# Side-chain changes at a nanobody interface with an SMI1/KNR4 family protein

A binder at this site on the SMI1/KNR4 family protein from Chryseobacterium sp. KBW03 faces a mixed surface, where aromatic and aliphatic side chains lie among acidic residues and lysines. The chemical problem is to cover the nonpolar groups while leaving the charged ones with either water or a suitable partner.

Target sequence: MGVQPDMIKAKEKELSIQLTDELSIFFQNISKLILEGVEINFTELADETIQKKQYLTLGEFWLYGDGDQLLYNLENHHIYIFAHENQPPKAIKVANSFTDFIEKKLVTYLKEYE

Starting nanobody sequence: QVQLQESGGGLVQAGGSLRLSCAASGTTYGILSMGWYRQAPGKEREFVATITSIDIIIYADSVKGRFTISRDNAKNTVYLQMNSLKPEDTAVYYCAVRRRLSGSPRDFSIYWGQGTQVTVSS

All structures and binding effects described here are computed, not measured. Residues are numbered sequentially along each chain rather than by an antibody scheme. Each mutant is made from, and compared with, the best design so far, called the baseline.

## The CDR loops at the interface

In simulations of the complex, the I56S mutant is predicted to bind far less favorably than the baseline, here the starting design. Binder Ile56, in CDR2, rests against target Phe61 and Val94. With serine, the complex cannot be modelled reliably, which suggests that a small polar group is a poor substitute on this nonpolar surface.

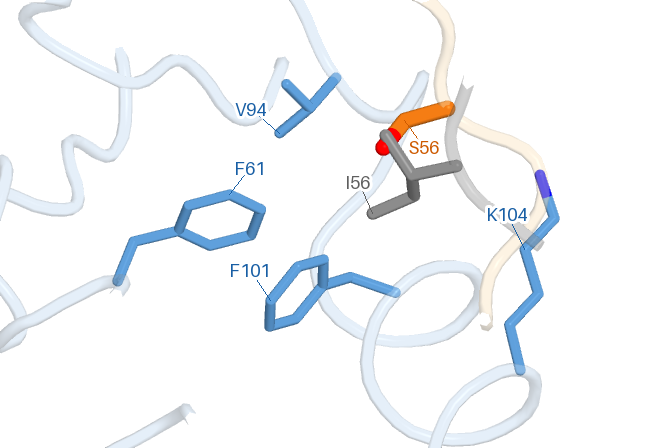
I56S near target Phe61, Val94 and Phe101, with the old side chain in gray, the new one in orange and target residues in blue. Dashes in these pictures mark polar contacts in a single prediction; the text follows the consensus of the predictions, so the two can differ.

As a result of F108I, predicted affinity rises. In CDR3, binder Phe108 touches target Trp62 and Asp66, whereas isoleucine touches only Trp62. Binder Arg98 gains hydrogen bonds to the target backbone at Trp62 and Gly65 and a contact with Tyr64, while binder Pro105 loses target Gly37. Removing the ring may give Arg98 room to settle against the target loop. F108I is carried forward.

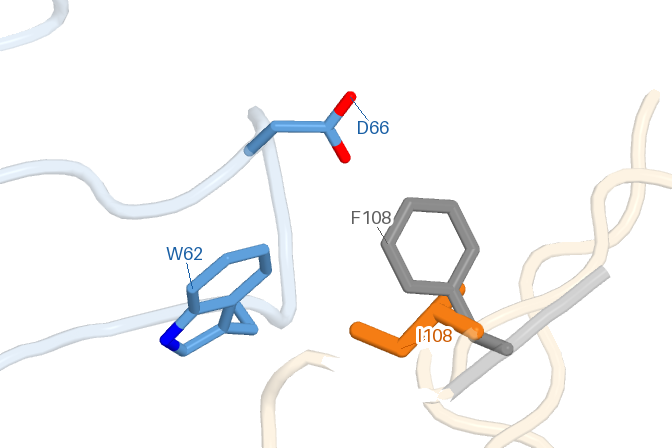
F108I beside target Trp62 and Asp66.

The L32V mutant is predicted to bind less tightly than the baseline. At this CDR1 position, both leucine and valine meet target Glu36 and Leu63, so the contacts do not explain the loss. The shorter, β-branched valine may fit the same neighbors less well.

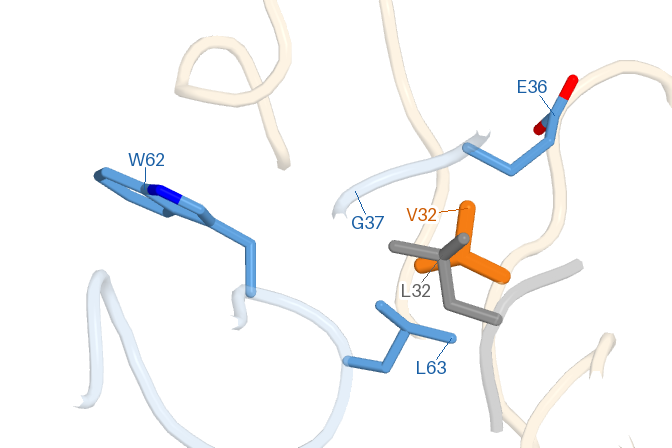
L32V with target Glu36, Gly37, Trp62 and Leu63.

## CDR2 against the target strands and helix

The computed binding outcome for I58F, relative to the baseline, is a gain. Binder Ile58 contacts target Tyr64 and Ile92. Phenylalanine keeps both and also reaches Phe61, Ile81 and Val94 on the target strands, so its ring probably buries more hydrophobic surface. I58F joins F108I in the baseline.

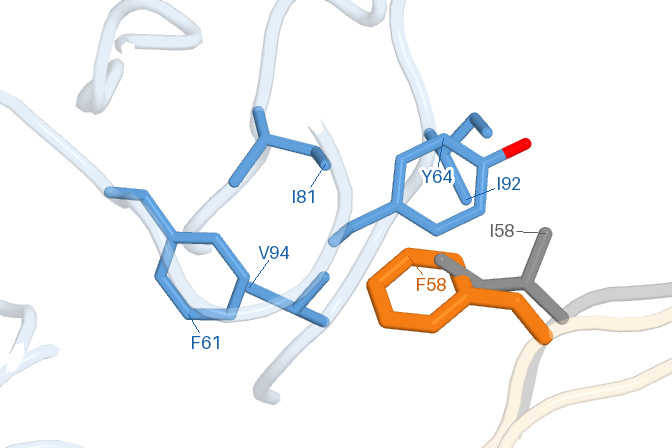
I58F among target Phe61, Tyr64, Ile81, Ile92 and Val94.

When modelled with the target, the I54D mutant binds less favorably than the baseline. Binder Ile54 lies against target Leu63 and the helix residues Lys104, Lys105 and Thr108. Aspartate keeps the helix contacts, forms a salt bridge with Lys105 and hydrogen-bonds through its backbone to Lys104, but no longer touches Leu63.

Elsewhere, binder Thr50 and Arg98 lose contact with target Tyr64, and Arg98 gives up its bond to target Gly65 while picking up Leu63. The new polar interactions apparently do not repay these losses and the cost of partly desolvating a carboxylate.

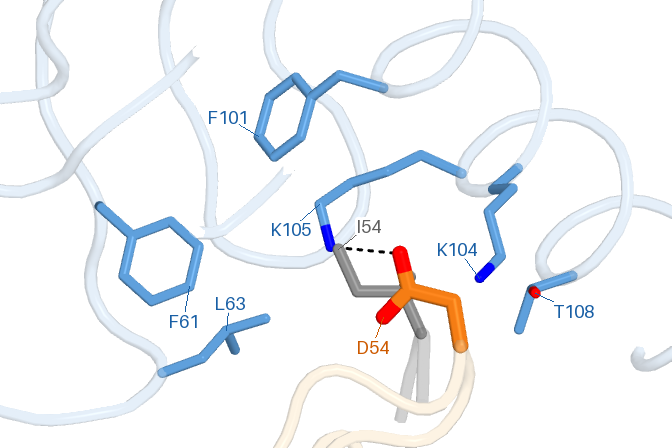
I54D with target Leu63, Phe101, Lys104, Lys105 and Thr108.

## CDR3 and CDR1 along the target loops

With I108Y, predicted affinity is essentially neither gained nor lost. Tyrosine exchanges the contact between binder Ile108 and target Trp62 for a contact and hydrogen bond with target Asp66, and binder Pro105 gains target Gly37 and Trp62. However, binder Arg98 loses the interactions that appeared with F108I, consistent with a ring at position 108 hindering it. The effects seem to cancel, and the baseline keeps isoleucine.

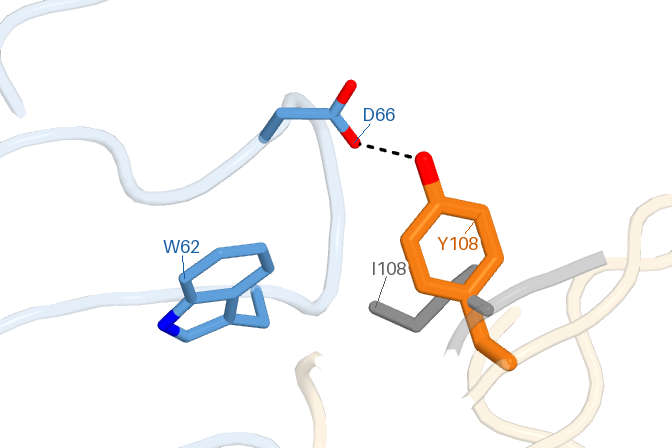
I108Y beside target Trp62 and Asp66.

The L32I mutant is expected to bind far less tightly than the baseline. Isoleucine retains the contact that binder Leu32 makes with target Leu63 but loses target Glu36. Because the two side chains are isomers, the result points to shape: like valine, isoleucine branches next to the backbone.

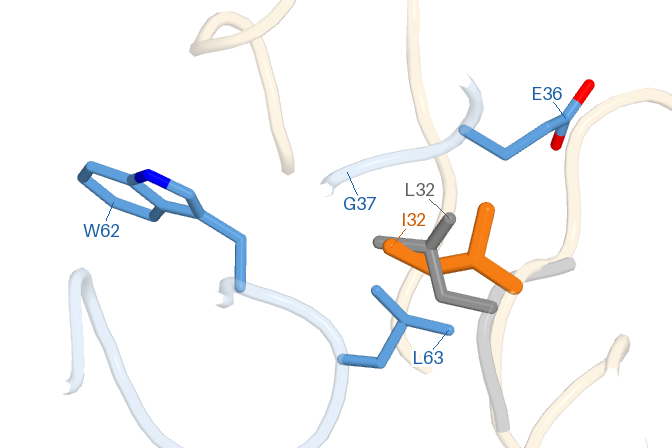
L32I with target Glu36, Gly37, Trp62 and Leu63.

For L32Y, the predicted outcome against the baseline is a large loss of binding. No dependable arrangement of the complex emerges, so nothing can be said about what replaces the leucine contacts with target Glu36 and Leu63. A phenol ring may be too bulky for a space that seems to suit the shape of leucine.

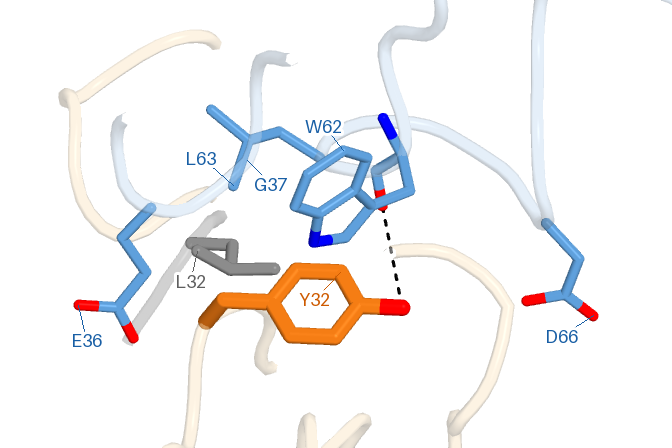
L32Y near target Glu36, Trp62, Leu63 and Asp66.

## CDR2 and the nonpolar surface

Simulations predict that the F58V mutant binds far less favorably than the baseline. Binder Phe58 spans target Phe61, Tyr64, Ile81, Ile92 and Val94, and with valine the placement of the nanobody becomes uncertain. Valine is hydrophobic but probably too short to cover this patch.

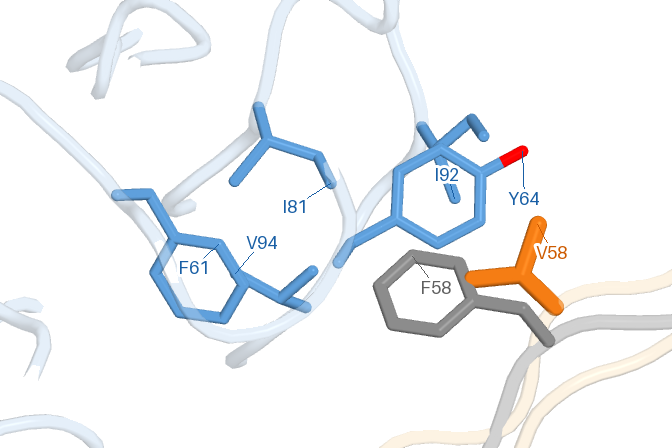
F58V among target Phe61, Tyr64, Ile81, Ile92 and Val94.

As a result of F58W, much predicted affinity is lost. This mutant also lacks a trustworthy bound model, so its contacts are unknown. The indole may exceed the space that phenylalanine fills, which would mean that added size helps at binder position 58 only up to a point.

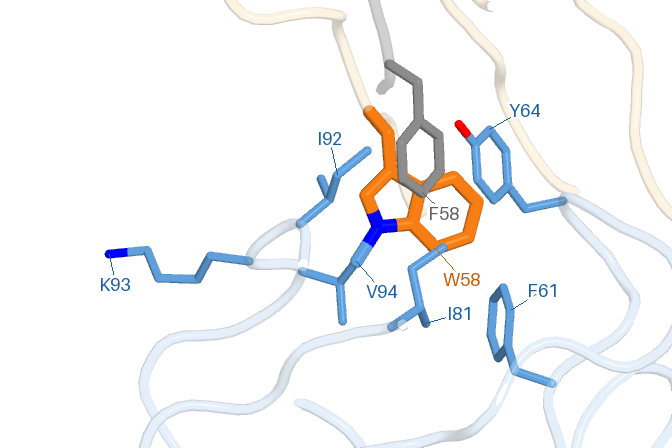
F58W with target Phe61, Tyr64, Ile81, Ile92, Lys93 and Val94.

The T52W mutant is computed to bind far less tightly than the baseline. Binder Thr52 sits against target Leu63, and tryptophan leaves the binding geometry unresolved. Crowding is a plausible cause, since binder Leu32 and Ile54 converge on the same target leucine.

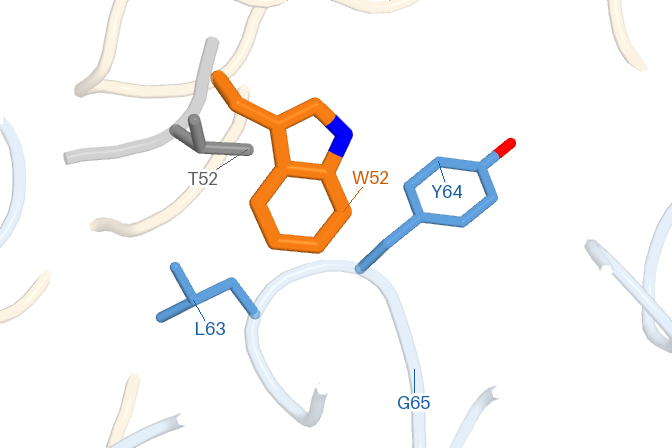
T52W beside target Leu63, Tyr64 and Gly65.

The modelled binding outcome for I56N, compared with the baseline, is a large loss. Binder Ile56 here contacts target Phe61, Val94 and Phe101, while the mutant yields no reliable complex. Asparagine is closer to isoleucine in size than serine is, so the loss of nonpolar character is a likely common cause.

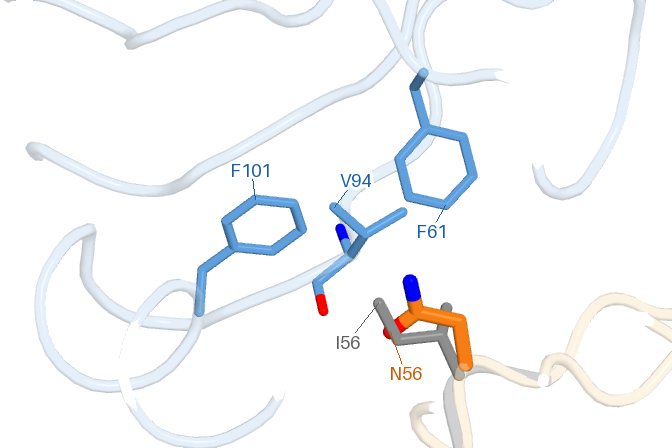
I56N laid onto the earlier design's pose, with target Phe61, Val94 and Phe101.

## The target glutamates and strand residues

In the modelled complex, the R100T mutant is predicted to bind more favorably than the baseline. Binder Arg100, in CDR3, forms a salt bridge with target Glu36. Threonine simply rests against that glutamate, and binder Ile54 gains a contact with target Phe101. The salt bridge may be worth little once the cost of ordering and desolvating a long, charged side chain is paid. R100T is carried forward with I58F and F108I.

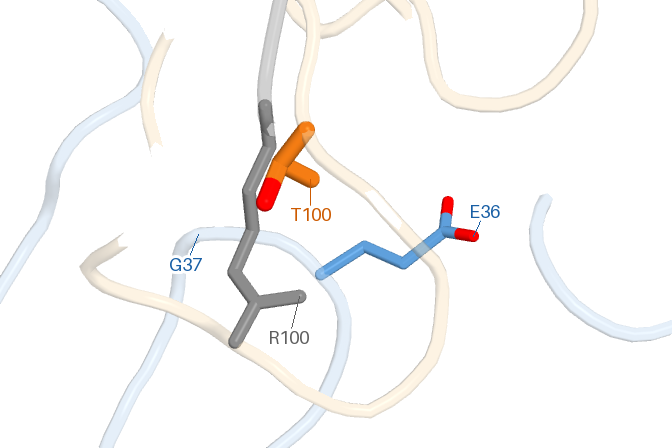
R100T beside target Glu36 and Gly37.

With I56T, predicted affinity falls steeply. Threonine keeps the contact of binder Ile56 with target Val94 but loses target Phe61. It shares the β-branching of isoleucine, so branching alone appears insufficient. Together with serine and asparagine, it suggests that this position needs a longer, nonpolar side chain.

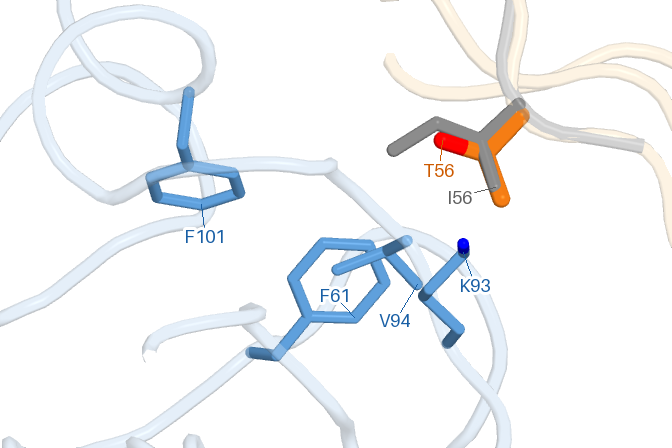
I56T with target Phe61, Lys93, Val94 and Phe101.

The F58S mutant is predicted to bind far less tightly than the baseline. In this baseline, binder Phe58 contacts target Tyr64, Ile81, Ile92 and Val94. The serine mutant cannot be placed with confidence, presumably because a small hydroxyl side chain leaves that hydrophobic patch uncovered.

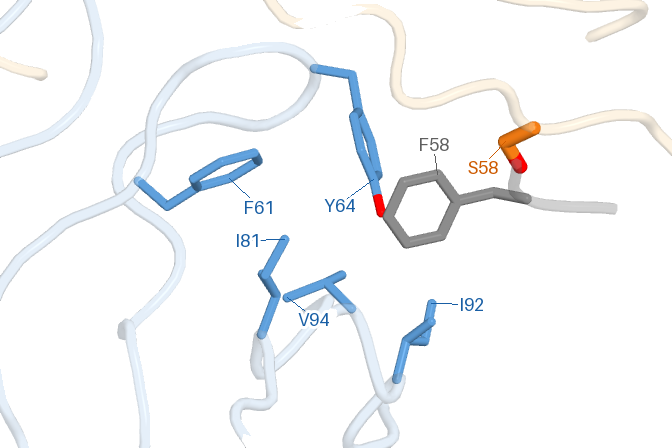
F58S among target Phe61, Tyr64, Ile81, Ile92 and Val94.

For I31R, the computed outcome relative to the baseline is a large loss of binding. Binder Ile31, in CDR1, only grazes target Glu112, and the mutant has no well-defined bound structure. So slight a contact does not explain the result, although isoleucine might help to shape CDR1.

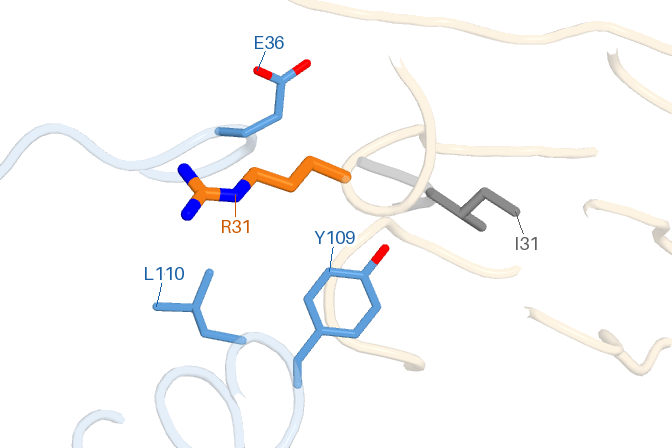
I31R with target Glu36, Tyr109 and Leu110.

## The complete interface

The best design overall is I58F/R100T/F108I. It is predicted to bind far better than the starting nanobody, and its interface is modelled with confidence.

Final nanobody sequence: QVQLQESGGGLVQAGGSLRLSCAASGTTYGILSMGWYRQAPGKEREFVATITSIDIIFYADSVKGRFTISRDNAKNTVYLQMNSLKPEDTAVYYCAVRRTLSGSPRDISIYWGQGTQVTVSS

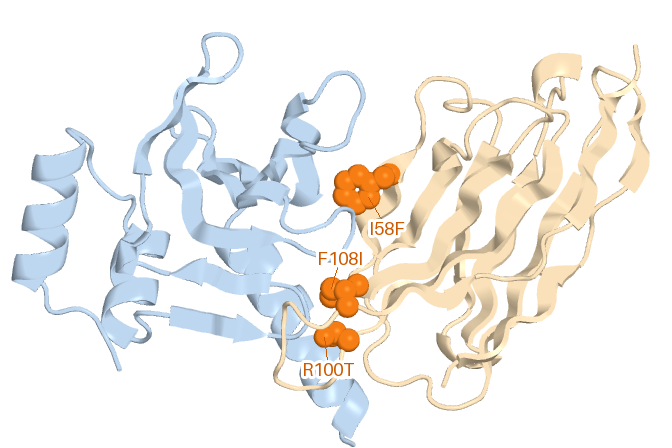
The whole final complex, with the target in pale blue, the binder in pale orange and the side chains changed by I58F/R100T/F108I as orange spheres.

The predictions favor a binder whose CDR2 presents closely fitted hydrophobic side chains. Phenylalanine is the best residue tried at position 58, where it covers target Tyr64, Ile81, Ile92 and Val94. Isoleucine is favored at 56, against target Phe61 and Val94, and at 54, between target Leu63 and the helix. In CDR1, leucine at 32 is preferred over β-branched or aromatic replacements.

In CDR3, the predictions favor compact threonine at 100 and isoleucine at 108, where tyrosine does about as well. The final model also retains salt bridges from binder Arg98 to target Asp66, binder Arg106 to target Glu39 and Glu60, and binder Asp61 to target Lys90, along with hydrogen bonds from binder Ser33 and Arg98 to the target backbone. No mutant tests these binder residues directly.

The changes to avoid, by these predictions, are polar side chains at binder positions 54, 56 and 58, undersized or oversized residues at 58, bulky rings at 32 and 52, and arginine at 31. At the positions tested, a good nonpolar fit appears to count for more than an additional salt bridge.